The target is PTS sugar transporter subunit IIB from Bacillaceae: MNILLCCAAGMSTSLLVTKMEASAKEQGLECKIWAVSAEQVKNNIDDASVLLLGPQVRYLLPQMKKLGEEKNVSVDSINPVHYGMCNGAEVLKTAISLAKQ

The starting antibody Fv, numbered sequentially along each chain: VH: EVQLQESGPSLVKPSQTLSLTCSVTGDSITRDYWSWIRKFPGNKLEYMGYIRSDGDTYYHPSLKSRISITRDTSKNQHYLQLSSVTTEDTATYYCANQPIQYWGEGTLVTVSA VL: DIVLTQSPATLSVTPGDSVSLSCRASQSVYKNLHWYQQKSHESPRLLIKYASRLVSGIPSRFSGSGSGTDFTLSINSVETEDFGMYFCQQSLLRPSTFGGGTKLEIK

Predicted complex (target, then binder):
């Protein structure tokens, strides 16, 4: 399962990815998790099973959902509380729930 | 275009260590996860393990005591070592990326006295 | 480990026939199921990723469907270059696993 994040760059994004990976390892999930800027989504979405938007780029959700429909990739935004708390387990749970669809 | 090529000995004696090299061209190995898969006689495929872009590894539980996957980023290569081989390790060995899109050509390794 | 059961083991057809190959998972893998073709003396080739996404460069006569535990690879109007082995793979849970394969052969 390949989880692409579209976030504003920064240390909190890297920490979020690290915490998501730790939660995935504890659950025995086979996944690759990475984050890109909005400009790089087109170059990365073909490798993704799901796309999650950080709160700072949530305004792009309609555009990214359209791209996801064209690429058959499910798209949603990250809960701002989970993002702000750097809650990797809950963000991963969101990605898994999105992958079911 | 990404291309992968396995190299190493085609014959290994029981109890020895099988050592293979995967040479990658067309992309840097630091940008992806790199895996080893083997195909036994009878067309059974086994996913052996992988090395992540950050250098962390995952190994199939049945192989965990015998397997090592390493890399040399300056040579753009990754490596498989499988210790204490038996005739049951005879297979065609493939390197691949993760998720698997690119496969190497495969190399048959025979374990025989 | 997630067991993938492919059926039939062998499928004998005439070029121009349409066929469906089955892959069933022992538990839900959602859409984390991929299809590969392997011809004699060749490496496997990815055809379909994430159950239904056709890989660039693969002919449109190939399609995939399903989610959860039941998956199908369909070939509309089989061509002579399509004969060979077909494998499914799940990429949800460690260890990643493959099905036993379906051999597509000329009748």
């Amino acid at each position: 399962m390949n989880i692409l994040l579209c976030c504003a760059a920064g240390m909190s994004t890297s920490l979020l990815v690290t915490k998501m990976e730790a939660s995935a390892k504890e659950q025995g999930l086979e996944c690759k998790i990475w984050a890109v800027s909005a400009e790089q989504v087109k170059n990365n979405i073909d490798d993704a099973s799901v796309l999650l938007l950080g709160p700072q780029v949530r305004y792009l959700l309609p555009q990214m959902k359209k791209l996801g429909e064209e690429k058959n990739v499910s798209v949603d935004s990250i809960n701002p509380v989970h993002y702000g708390m750097c809650n990797g387990a809950e963000v991963l749970k969101t990605a898994i729930s999105l992958a079911k669809q | 275009e990404v291309q992968l090529q396995e190299s190493g000995p085609s014959l290994v004696k029981p109890s020895q260590t099988l050592s293979l090299t995967c040479s990658v061209t067309g992309d840097s190995i630091t940008r992806d996860y790199w895996s080893w898969i083997r195909k036994f006689p009878g067309n059974k495929l086994e996913y052996m393990g992988y090395i992540r872009s950050d250098g962390d590894t995952y190994y199939h539980p049945s192989l965990k005591s015998r397997i090592s996957i390493t890399r040399d980023t300056s040579k753009n290569q990754h490596y498989l070592q499988l210790s204490s081989v038996t005739t049951e390790d005879t297979a065609t060995y493939y390197c691949a990326n993760q998720p698997i899109q690119y496969w190497g050509e495969g190399t048959l390794v025979t374990v025989s006295a | 480990d997630i067991v993938l059961t492919q059926s039939p083991a062998t499928l004998s057809v005439t070029p121009g026939d349409s066929v469906s190959l089955s892959c069933r998972a022992s538990q839900s893998v959602y859409k984390n199921l991929h299809w590969y073709q392997q011809k004699s003396h060749e490496s496997p080739r990815l055809l379909i990723k994430y159950a239904s996404r056709l890989v660039s460069g693969i002919p449109s006569r190939f399609s995939g469907s399903g989610s959860g535990t039941d998956f199908t690879l369909s070939i509309n109007s089989v061509e002579t270059e399509d004969f060979g082995m077909y494998f499914c793979q799940q990429s949800l849970l460690r260890p990643s696993t493959f099905g036993g394969g379906t051999k597509l052969e000329i009748k």

All structures and binding outcomes here were computed by a model rather than measured.

## Round 1: VL 31 and 52

VL K31T + VL S52Y replaced a CDR-L1 lysine hydrogen-bonded to the backbone of target Gln101 and a CDR-L2 serine hydrogen-bonded to target Asn72. Computed binding went down. Thr31 only grazed target Ala99 and Tyr52 rested against Asn72, so the lost hydrogen bonds were a likely cost.

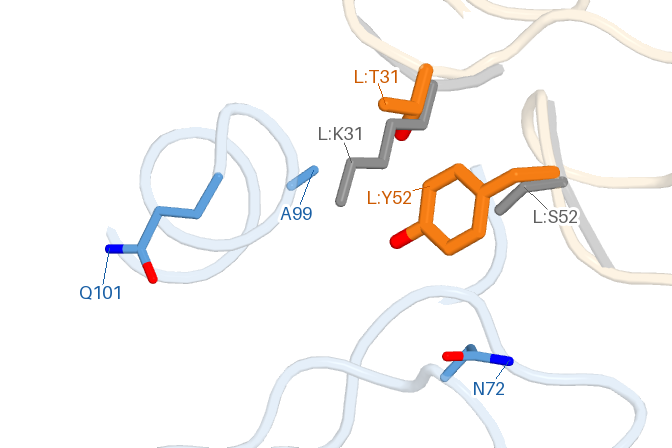
VL K31T + VL S52Y near target Asn72, Ala99 and Gln101, with old side chains gray, new ones orange and target residues blue. The close-ups each come from a single predicted structure, whose polar contacts are dashed; some don't hold up in repeat predictions, and the text doesn't count them.

## Round 2: VH 32 and VL 53

VH D32G + VL R53S changed CDR-H1 Asp32, salt-bridged to target Lys32, and CDR-L2 Arg53, which lay against target Asn72 and hydrogen-bonded to the backbone there and at Ala48. Predicted affinity fell. Ser53 bonded only to Asn72, glycine could not form the salt bridge, and VH Tyr50 left target Glu30. Either replacement could have been responsible.

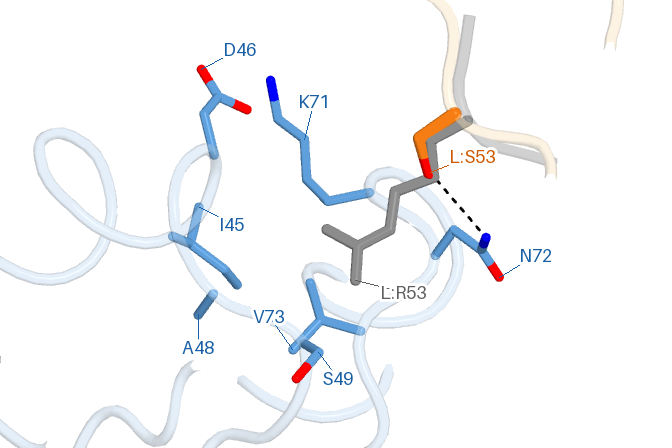
VL R53S beside target Ala48, Ser49 and Asn72.

## Round 3: VH 33 and VL 53

In CDR-H1, Tyr33 packed against target Lys32. VH Y33K + VL R53N replaced it along with the arginine at target Asn72. The design ranked far worse, and the model could not place it reliably. Putting lysine beside lysine and shortening the arginine's reach were both plausible liabilities.

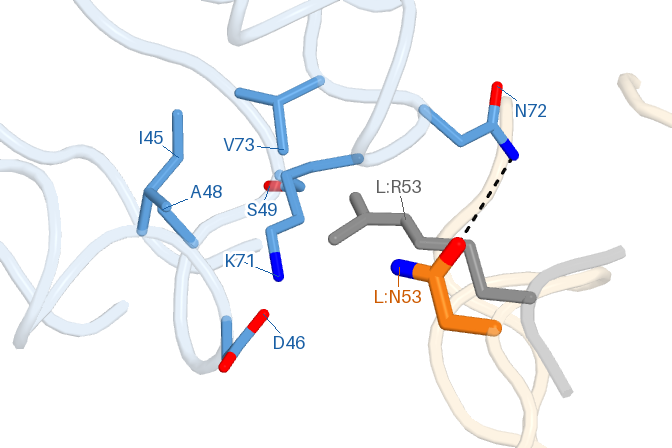
VL R53N with target Ala48, Asn72 and their neighbors.

## Round 4: VH 33

VH Y33F removed just the hydroxyl from the ring lying against target Lys32. Computed binding was about the same, and the baseline stayed. Phenylalanine kept the packing, suggesting that the hydroxyl contributed little in this design.

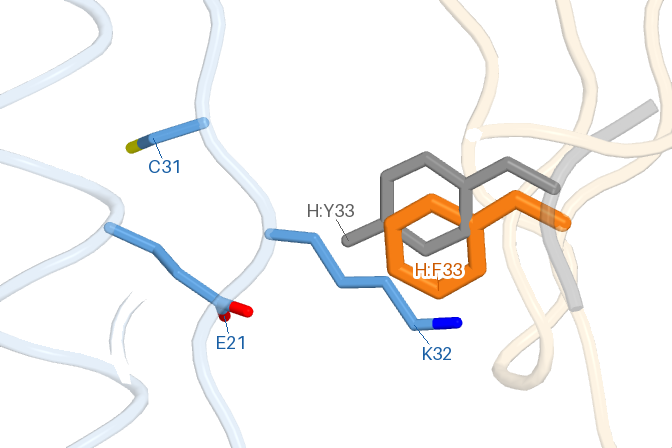
VH Y33F near target Glu21, Cys31 and Lys32.

## Round 5: VH 31 and VL 53

VH R31Y + VL R53D altered a CDR-H1 arginine that merely brushed target Lys32 and the one bonded to the target's Ala48 and Asn72 backbone. By the model, this variant was far less likely to bind. No dependable pose emerged. Aspartate cannot donate hydrogen bonds to backbone carbonyls as arginine can, though its effect was not isolated.

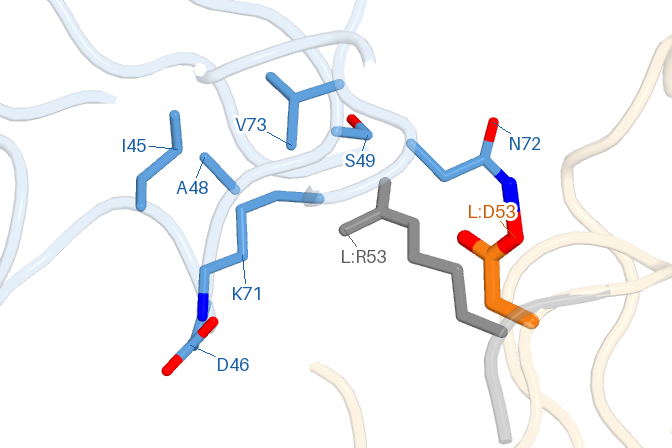
VL R53D with target Asp46, Ala48 and Asn72.

## Round 6: VH 101 and VL 31

VH Q101Y + VL K31W put aromatics in place of a CDR-H3 glutamine at the fringe of target Asp47 and the lysine bonded to target Gln101. The result was inferior by the score. Tyr101 packed on Asp47 and Trp31 covered target Ala99 through Gln101, but the lysine's hydrogen bond vanished, as did VH Tyr50's contact with target Glu30. Added surface apparently did not repay those losses.

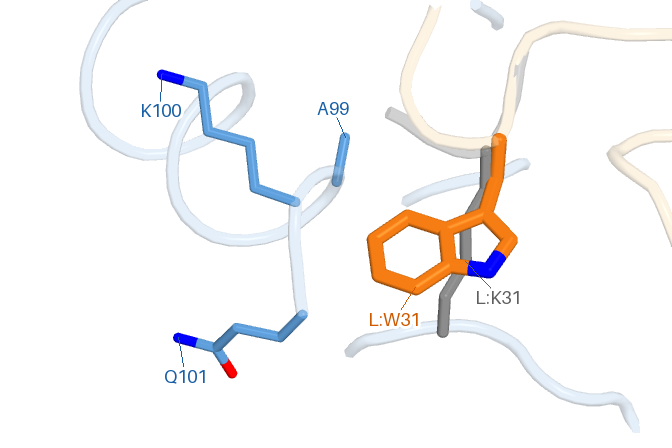
VL K31W beside target Ala99, Lys100 and Gln101.

## Round 7: VH 99 and VL 32

CDR-H3 Pro99 sat against target Asn2, and CDR-L1 Asn32 against target Met1. With VH P99H + VL N32W, predicted affinity dropped. His99 hydrogen-bonded to Asn2 and Trp32 touched target Met1 and Ala99, while VH Tyr50 lost its bond to target Glu30. The bulky rings may have shifted the fit around the target's N-terminus.

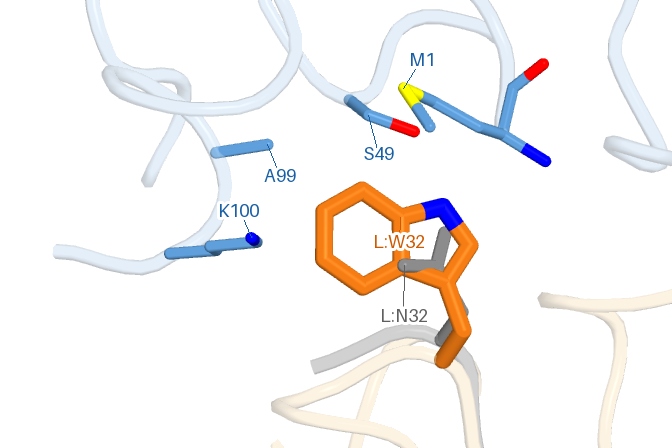
VL N32W among target Met1, Ser49, Ala99 and Lys100.

## Round 8: VL 30 and 31

VL Y30V + VL K31T shortened adjacent CDR-L1 residues, a tyrosine packed on target Lys100 and the lysine bonded to target Gln101. This pair ranked worse. Val30 still met Lys100 and VL Asn32 gained a bond to the target's Met1 backbone, but Thr31 again fell short of Gln101, a probable contributor.

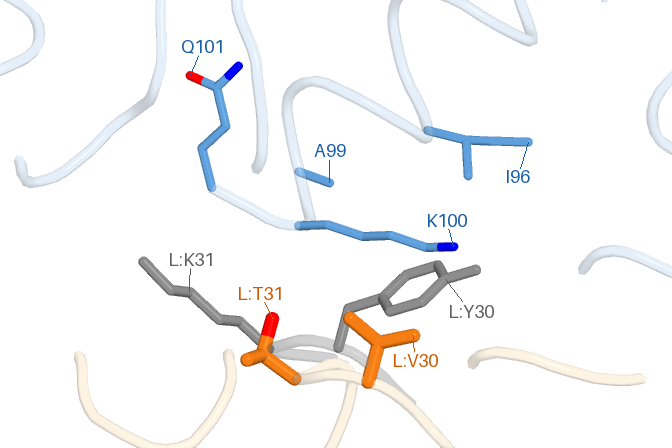
VL Y30V + VL K31T near target Ala99, Lys100 and Gln101.

## Round 9: VL 32 and 94

VL N32Q + VL R94Q changed the asparagine on target Met1 and CDR-L3 Arg94. That arginine lay along target Gly28 through Glu30, hydrogen-bonding to their backbone and forming a salt bridge with Glu30. Computed binding went up, making this the new baseline.

The longer Gln32 kept Met1 and added a hydrogen bond to target Ser49. Gln94 retained the packing and the main-chain bond to Gly28, but lost the Leu29 bond and salt bridge. VH Tyr47 replaced VH Tyr50 at Glu30, while VH Gln98 bonded to target Lys32 and VL Tyr50 to target Asp47. The new bonds perhaps outweighed the losses, though neither replacement could be credited alone.

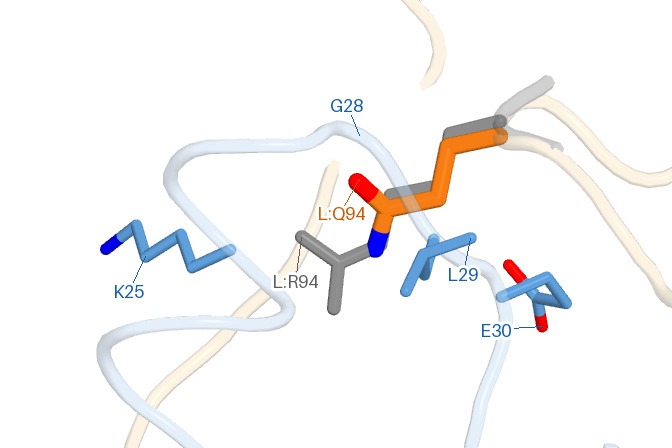
VL R94Q along target Gly28, Leu29 and Glu30.

## Round 10: VH 101 and VL 30

VH Q101K + VL Y30K replaced the glutamine grazing target Asp47 and the tyrosine on target Lys100. Predicted affinity declined. Lys101 formed a salt bridge with Asp47, but VL Tyr50 and Ser52 lost their hydrogen bonds to target Asp47 and Asn72. Lys30 also lay against Lys100, where like charges may have repelled.

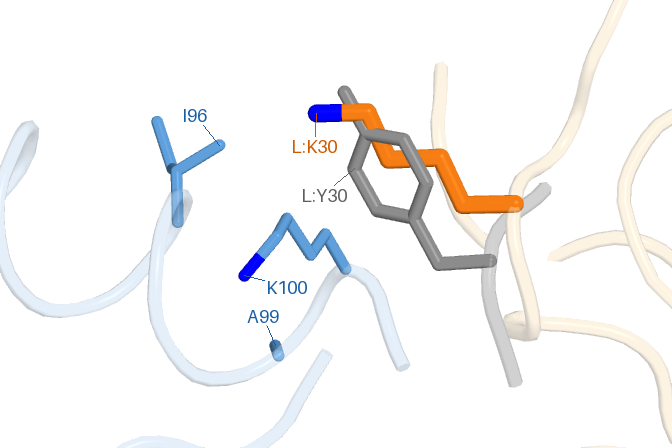
VL Y30K near target Ile96, Ala99 and Lys100.

## Round 11: VH 99

VH P99S exchanged the proline packed on target Asn2 for a small polar residue. It was superior by the score and was carried forward. Ser99 hydrogen-bonded to target Asp47, although the bonds from VH Tyr47 to target Glu30 and VH Gln98 to target Lys32 disappeared. A hydroxyl suits a carboxylate, and removing proline may also have let the loop settle.

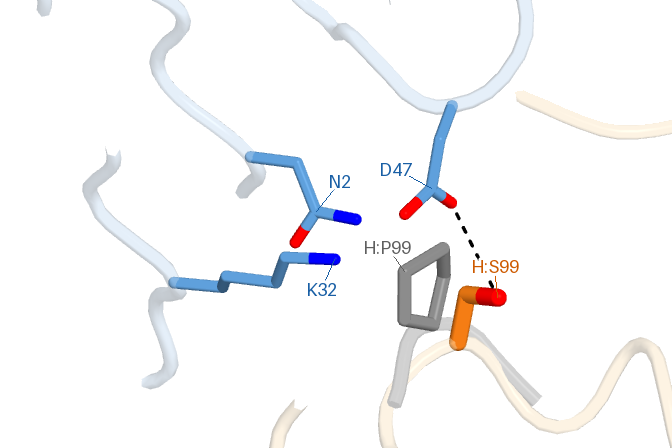
VH P99S among target Asn2, Lys32 and Asp47.

## Round 12: VH 52

CDR-H2 Arg52 packed against target Glu21 and formed a salt bridge with it. VH R52F made the antibody less likely to bind, by the model. The ring lay on target Lys25 instead, and VL Gln32 lost its bond to target Ser49. This helical glutamate evidently preferred a positive partner.

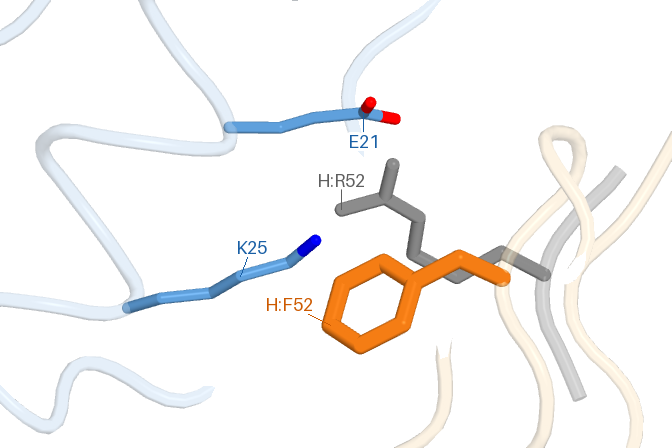
VH R52F beside target Glu21 and Lys25.

## Round 13: VH 53 and VL 91

VH S53T + VL S91F changed a CDR-H2 serine with no consistent target contact and a CDR-L3 serine bonded to target Met1, backbone to backbone. Predicted affinity rose, and both replacements joined the baseline.

Phe91 kept that bond and added packing on target Glu30. VH Tyr50 again hydrogen-bonded to Glu30, and VH Gln98 switched from Glu30 to target Asn2. Thr53 still made no lasting contact, so phenylalanine was the likelier cause, though it was never tested alone.

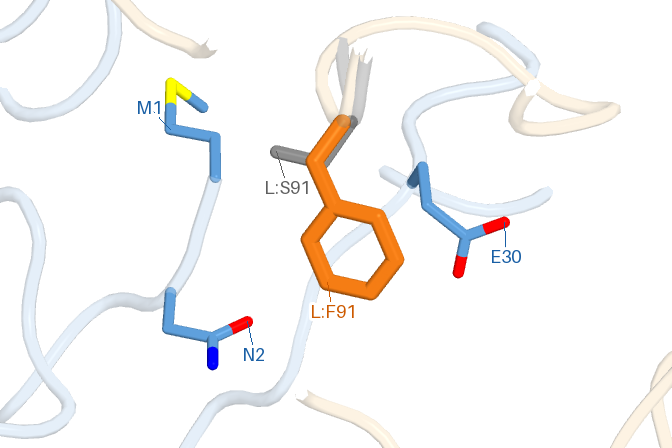
VL S91F near target Met1, Asn2 and Glu30.

## Round 14: VL 30 and 50

VL Y30E + VL Y50F replaced the tyrosine on target Ala99 and Lys100 and a CDR-L2 tyrosine that packed on target Ala48 and Ser49 while bonding to the Asp47 backbone. Computed binding went down sharply. Glu30 touched Lys100 without forming a salt bridge and lost Ala99. Phe50 kept its packing but lost the hydrogen bond, and VH Gln98 released target Asn2. The VL Tyr30 ring, the VL Tyr50 hydroxyl or both probably mattered.

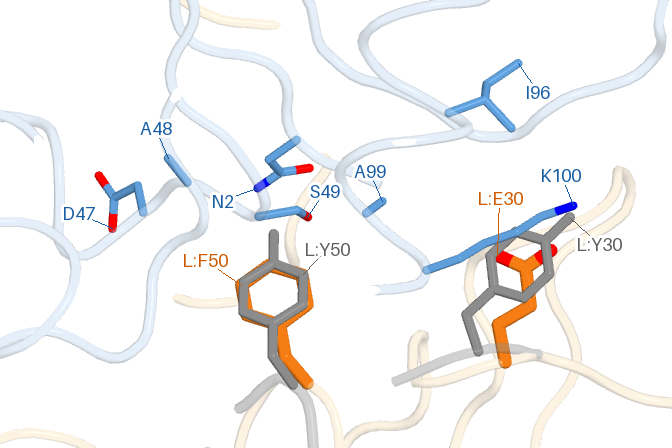
VL Y30E + VL Y50F with target Asp47, Ala48, Ser49, Ala99 and Lys100.

## Round 15: VL 93

VL L93Y enlarged a CDR-L3 leucine that only skimmed target Gly28 through Glu30. The variant ranked worse. Tyr93 packed on target Leu29, but VH Gln98 lost its bond to target Asn2. The contacts did not clearly explain the decline.

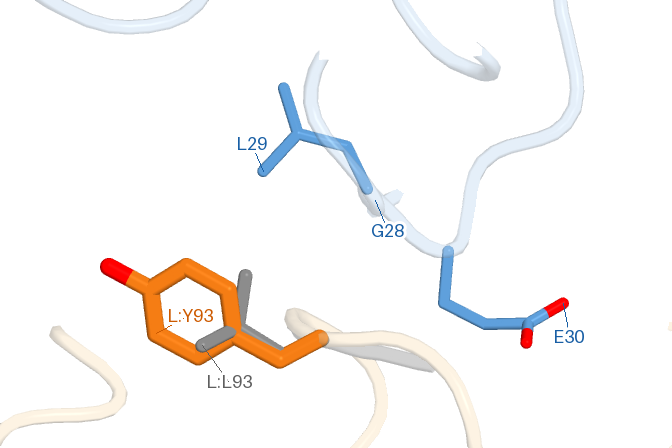
VL L93Y beside target Gly28, Leu29 and Glu30.

## The resulting design

The best design came from round 13 and carried VH S53T + VH P99S + VL N32Q + VL S91F + VL R94Q. It ranked far better than the start, with a confidently predicted interface: VH: EVQLQESGPSLVKPSQTLSLTCSVTGDSITRDYWSWIRKFPGNKLEYMGYIRTDGDTYYHPSLKSRISITRDTSKNQHYLQLSSVTTEDTATYYCANQSIQYWGEGTLVTVSA VL: DIVLTQSPATLSVTPGDSVSLSCRASQSVYKQLHWYQQKSHESPRLLIKYASRLVSGIPSRFSGSGSGTDFTLSINSVETEDFGMYFCQQFLLQPSTFGGGTKLEIK

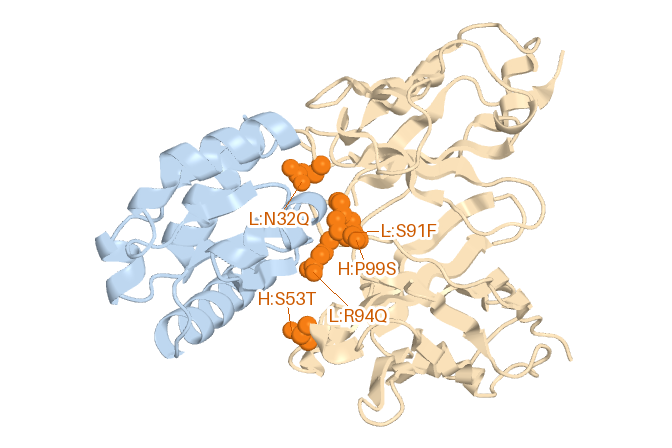
The whole final complex, target pale blue and binder pale orange, with side chains that differ from the start as orange spheres.

## What the predictions favor

On VH, the predictions favored arginine at 52 for target Glu21, an aromatic ring at 33 against target Lys32, and a small hydroxyl at 99 for target Asp47. On VL, they favored glutamine at 32 for target Met1 and Ser49, with phenylalanine at 91 and glutamine at 94 along the target's Glu30 loop, although these three came from paired replacements.

Paired results also argued for keeping VL Tyr50, Ser52 and Arg53 as hydrogen-bond donors to the target's Asp47 and Asn72 region, VL Tyr30 and Lys31 at its C-terminus, and VH Asp32 opposite its Lys32. By the model, the things to avoid were shortening VL Lys31 or Arg53, placing lysine beside target lysines, and trading hydrogen bonds or salt bridges for aromatic bulk.